# Reading a nanobody's interface with a RelE/ParE family toxin

The target was a type II toxin-antitoxin RelE/ParE family toxin from Thomasclavelia ramosa: MYMEESKYKVVITDQANEDIENILDYIDRNFYNPDINEKLVSMLETQVKTLSLFPEINRVRLVRKERDIRVAMLMNYLICYYIDYEKNTVNIIRVFHELEDYEYKLVVH

The starting binder was this nanobody: EVQLQASGGGFVQPGGSLRLSCAASGSTSGIYRIGWFRQAPGKEREFVSAIDLGSSGTSYYADSVKGRFTISRDNSKNTVYLQMNSLRAEDTATYYCAPAFSDSGDDGSVYWGQGTQVTVSS

The site centred on a hydrophobic patch, formed by target L53 at the end of a helix and F54 and I57 in the following loop. Binder R33, F37, F47, A50, Y60, A100, V110 and W112 covered it, while the CDR loops approached a charged rim that included target E5, E56 and R70.

All structures and binding outcomes here were computed, not measured. Numbering runs sequentially along each chain and follows no antibody scheme. Each trial started from the baseline, the best design up to that point.

## The F54 patch and surrounding loops

Trial 1 made A50→L in CDR2, and predicted binding was weaker. Alanine had rested against target F54, whereas the leucine variant could not be placed reliably. A hydrophobic partner suits phenylalanine, but there may have been room for only a methyl group.

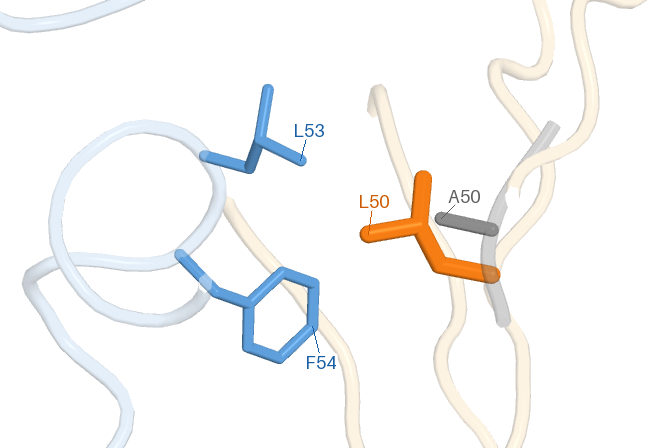
A50→L is shown beside target L53 and F54, with the old side chain gray, the new one orange and target residues blue. The close-ups each come from a single predicted structure, whose polar contacts are dashed; a bond that most other predictions lack is treated as absent in the text.

Trial 2, G35→L in CDR1, scored far below the baseline. Glycine had only grazed target F54, and with leucine no dependable complex emerged. Light contact need not mean spare room, and the added side chain probably crowded the patch or the binder itself.

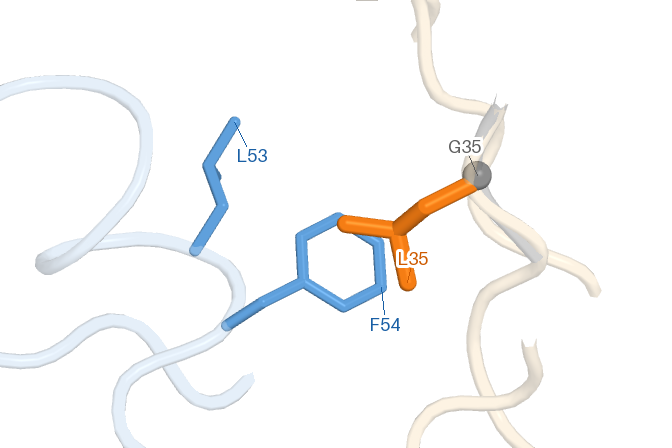
G35→L is overlaid on the earlier pose near target L53 and F54.

Trial 3 combined R33→M and G35→F in CDR1 with T58→Y in CDR2, and predicted binding was much weaker. R33 had lain against target L53 and F54 and hydrogen-bonded to the L53 backbone, while T58 had no lasting contact. The variant's placement was uncertain. Methionine cannot donate arginine's hydrogen bond and phenylalanine adds bulk, so either could have contributed.

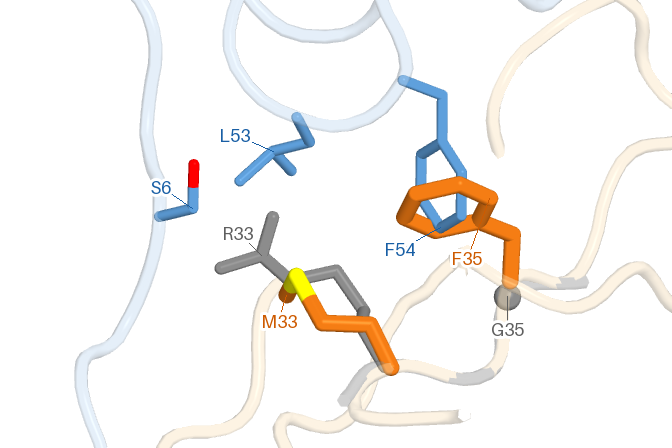
R33→M and G35→F are overlaid near target S6, L53 and F54.

In trial 4, Y32→W in CDR1 with G54→I and T58→I in CDR2 scored far below the baseline. Y32 had touched target S6 and hydrogen-bonded to its backbone; the other positions had no steady partner. Losing the tyrosine hydroxyl may have mattered, but there was no trustworthy structure to check.

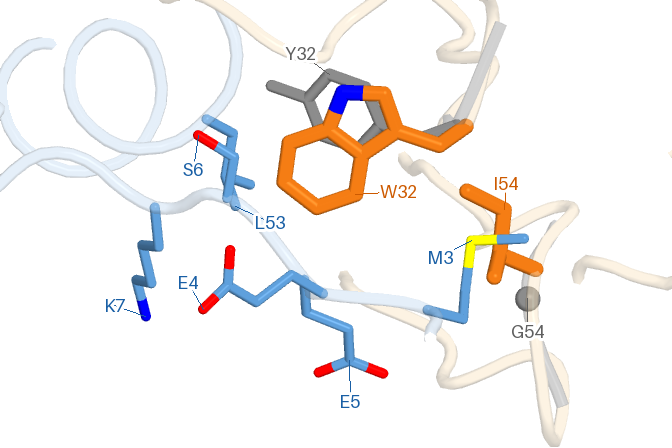
Y32→W and G54→I are overlaid near target M3 through K7 and L53.

Trial 5 joined R33→A to the CDR2 mutations D52→E and S56→M, weakening predicted binding. Alanine removed the side chain that had reached target L53 and F54. Glutamate kept the negative charge that had sat unfavorably near target E5, which S56 had only brushed. The new arrangement was unresolved, leaving the missing arginine a plausible but unproven cause.

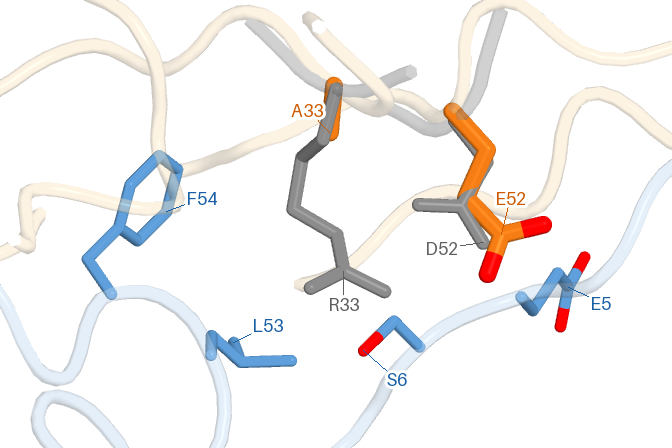
R33→A and D52→E are overlaid near target E5, S6, L53 and F54.

Trial 6 made G54→Y and T58→R in CDR2 and V110→I in CDR3, and scored far below the baseline. Only V110 had held a steady contact, with target I57, and the variant found no convincing orientation. Every mutation added bulk, so crowding was possible in either loop.

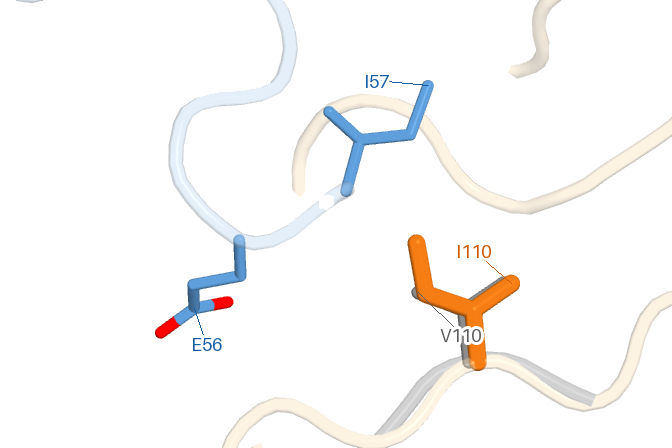
V110→I is overlaid near target E56 and I57.

With G35→N in CDR1 and S104→L and G108→L in CDR3, trial 7 gave much weaker predicted binding. S104 had leaned on target Y85, and G108 had skimmed target E56 and R70. No reliable new contacts could be read. Replacing glycines may have restricted the backbone or overfilled tight spaces.

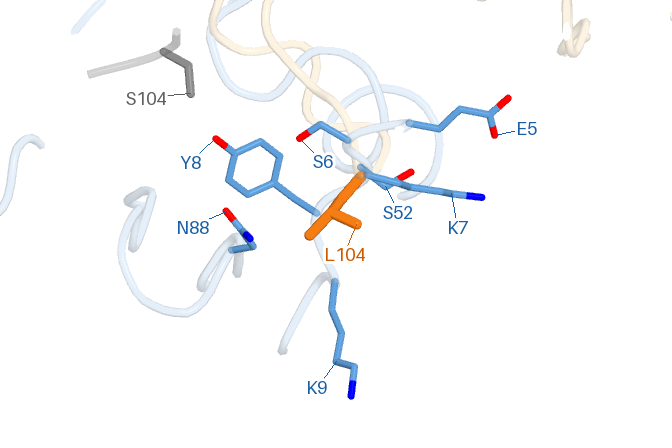
S104→L is overlaid on the earlier pose, with target E5 through K9, S52 and N88 drawn.

## The charged rim and the edge of the patch

Trial 8 made D106→R in CDR3, and predicted binding was much stronger, so this became the baseline. Aspartate had lacked a steady partner, whereas R106 hydrogen-bonded through its backbone to target R70. No salt bridge appeared. Reversing the charge may have helped the loop settle near acidic target E56.

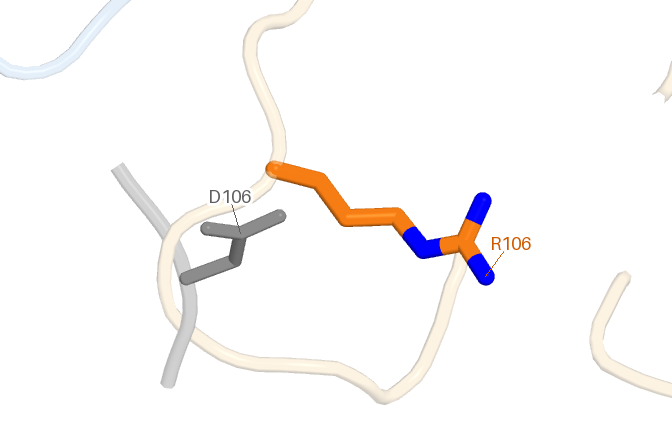
D106→R is shown with the old binder laid onto the new pose and no target residue close enough to draw.

Trial 9 combined S56→P in CDR2 with D107→A and S109→T in CDR3, and scored below the new baseline. Proline lost the hydrogen bond that S56 now made to target E5. From previously unengaged positions, A107 met target Y85 and T109 grazed target R59. The binder also shifted: Y32 moved from target S6 to K7, and the binder's S102 backbone bonded to that lysine. These gains apparently did not repay the rearrangement.

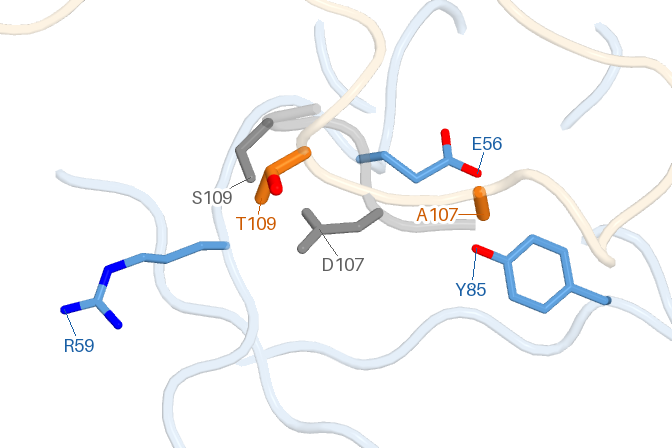
D107→A and S109→T are overlaid near target E56, R59 and Y85.

In trial 10, the CDR2 mutations D52→E, G54→L and S56→D made predicted binding much weaker. Position 52 loosened against target E5, position 54 lost its light touch on target M3 and E5, and position 56 lost its hydrogen bond. Binder Y32 also stopped packing against target S6. An extra carboxylate may have been repelled by this acidic stretch, though the leucine could also have distorted the loop.

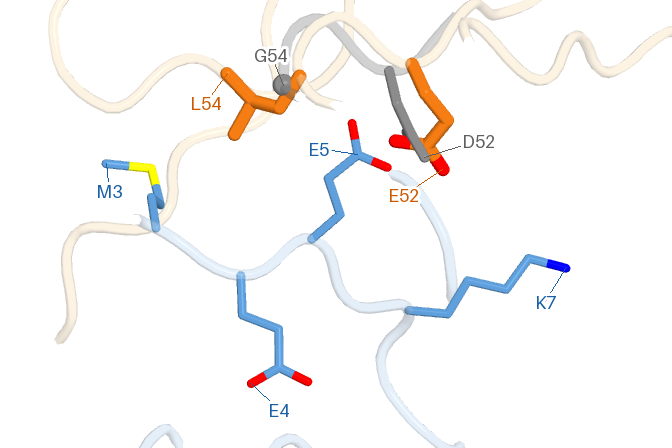
D52→E and G54→L are shown with target M3, E4, E5 and K7.

Trial 11 tested R33→F alone in CDR1, and it scored far below the baseline. The arginine's hold on target L53 and F54 gave way to an ill-defined complex. Hydrophobicity alone seemed insufficient here, since arginine offers both a flexible stem for packing and a tip that donates hydrogen bonds.

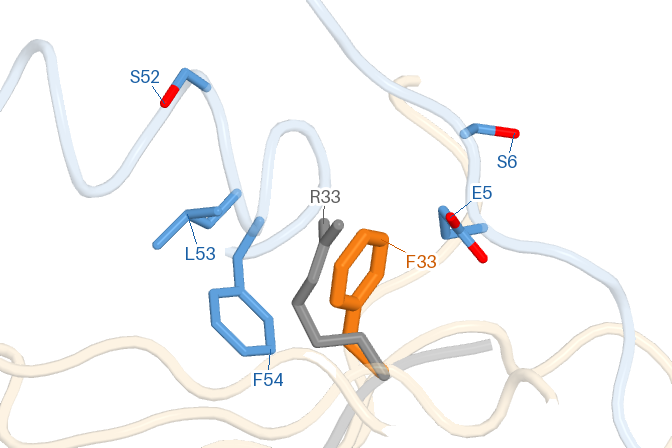
R33→F is overlaid near target E5, S6, S52, L53 and F54.

## CDR3 along target E56 to V60

Trial 12 brought together S56→H in CDR2 and D107→G and S109→G in CDR3. Predicted binding was stronger, and all three were carried forward. H56 gave up the hydrogen bond to target E5 and only brushed E4 and E5. Where D107 and S109 had been unengaged, G107 formed a backbone-to-backbone hydrogen bond with target V60, and G109 lay lightly along target E56 to R59. Binder V110 gained a similar bond with target I57. The glycines may have let the main chains approach, although no mutation was tested alone.

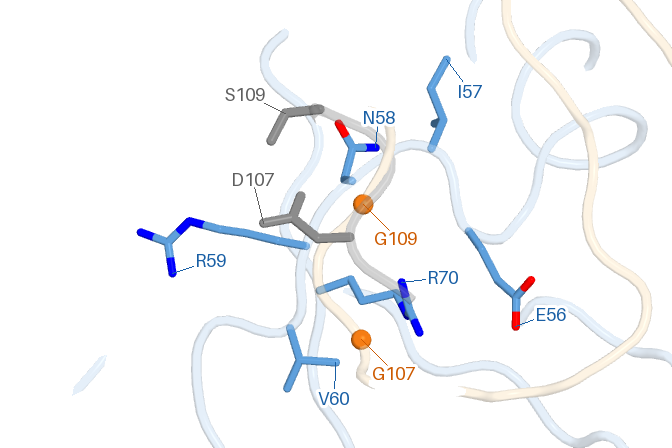
D107→G and S109→G are overlaid beside target E56 through V60 and R70.

Trial 13, with I34→T in CDR1 and F101→Y and D103→T in CDR3, scored above the baseline and replaced it. Before and after, position 34 made only glancing contact with target F54, as did 101 and 103 with target E56. The contacts did not explain the gain, though shedding a negative charge near that glutamate might have helped.

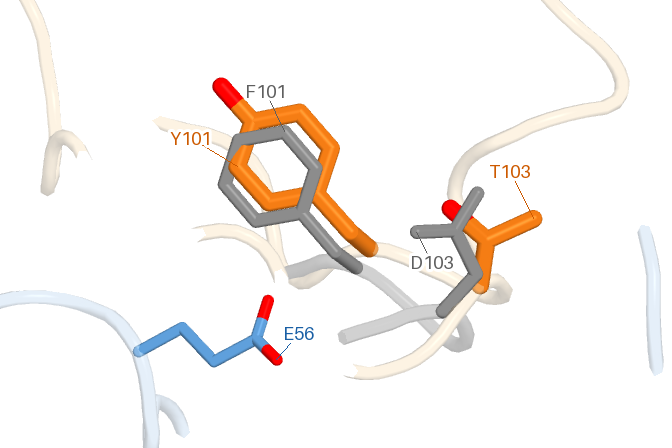
D103→T and F101→Y are shown beside target E56.

## The target's N-terminus and the V60 flank

Trial 14 made I31→V in CDR1 with S55→P and H56→S in CDR2, and predicted binding weakened. The shorter valine lost contact with target Y2, as did binder T28 and L53. P55 reached Y2 but forfeited serine's backbone and side-chain hydrogen bonds to target E4, consistent with proline having no donor. S56 had no steady partner, and binder Y32 left target E5. The loss probably reflected a looser hold on the whole N-terminus.

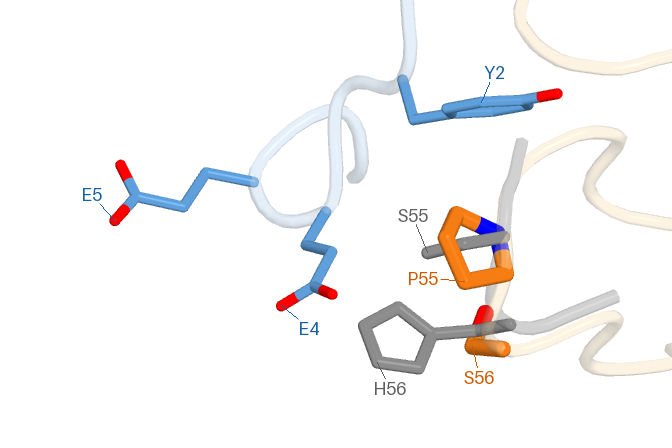
S55→P and H56→S are shown with target Y2, E4 and E5.

In trial 15, G107→V in CDR3 left predicted binding essentially unchanged, and glycine was retained. Valine preserved the backbone bond to target V60 and added packing against it, while binder R106 settled against target E56. That bond evidently did not require glycine, and the extra contact brought no clear benefit.

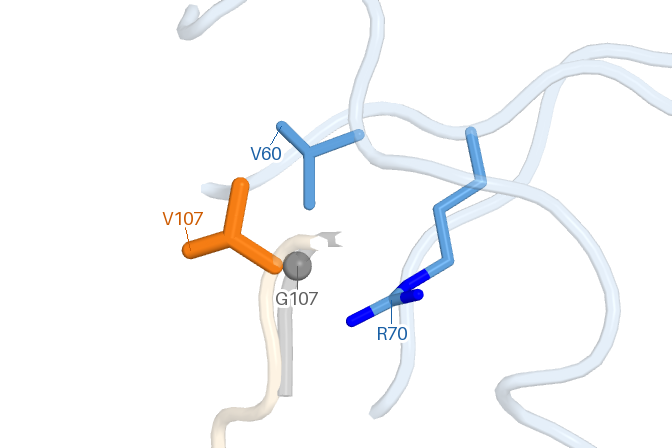
G107→V is shown with target V60 and R70.

Trial 16 placed Y32→F in CDR1, G54→H in CDR2 and T103→R in CDR3, and scored below the baseline. Tyrosine had rested on target E5 and S6, but phenylalanine merely grazed S6. H54 pressed on target E4 more firmly than glycine had, and R103 stayed marginal to target E56. Binder T28 and I31 lost their packing on target Y2, and binder D52 its packing on target E5, which may have outweighed the new contact.

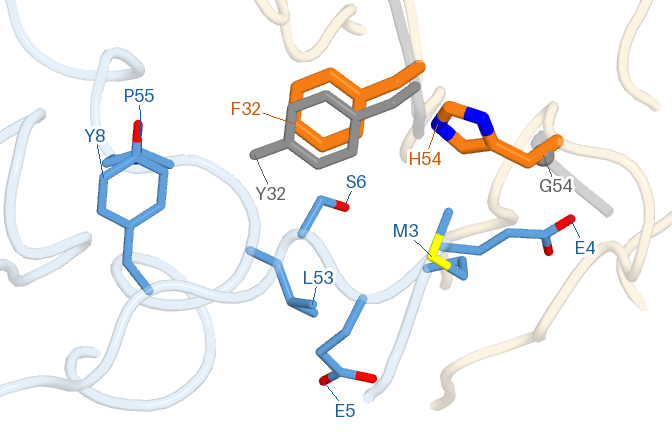
Y32→F and G54→H are shown with target M3 through S6, Y8, L53 and P55.

## The whole interface

The best design came from trial 13 and scored far above the start, with a confidently predicted interface. It carried I34→T, S56→H, F101→Y, D103→T, D106→R, D107→G and S109→G.

Its sequence was: EVQLQASGGGFVQPGGSLRLSCAASGSTSGIYRTGWFRQAPGKEREFVSAIDLGSHGTSYYADSVKGRFTISRDNSKNTVYLQMNSLRAEDTATYYCAPAYSTSGRGGGVYWGQGTQVTVSS

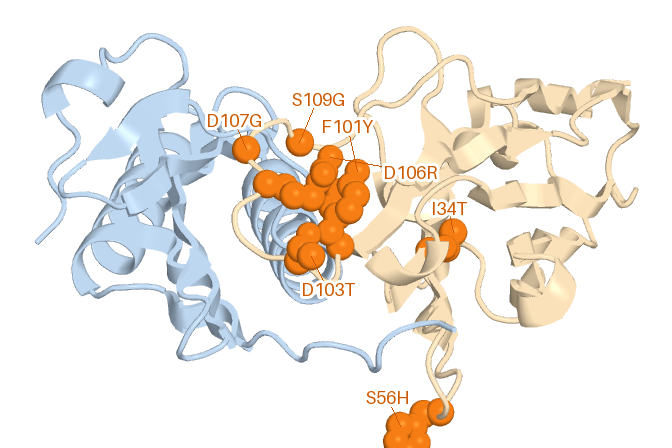
The final complex shows the target in pale blue, the binder in pale orange and side chains that differ from the start as orange spheres.

The predictions favored keeping a hydrophobic cover over target L53, F54 and I57, supplied by binder F37, F47, A50, Y60, A100, V110 and W112. Single mutations supported arginine at 33, for packing and hydrogen bonding, and small residues at 35 and 50. Grouped mutations suggested, less firmly, keeping binder I31 against target Y2, Y32 against target E5 and S6, and a hydrogen-bonding serine at 55 for target E4.

In CDR3, the predictions favored a less acidic loop with arginine at 106 and backbone bonds to target E56, I57, V60 and R70. Binder position 107 accepted glycine or valine. They argued against replacing binder R33, adding bulk beside target F54 and, more tentatively, enlarging binder G54 or putting proline or extra negative charge in CDR2.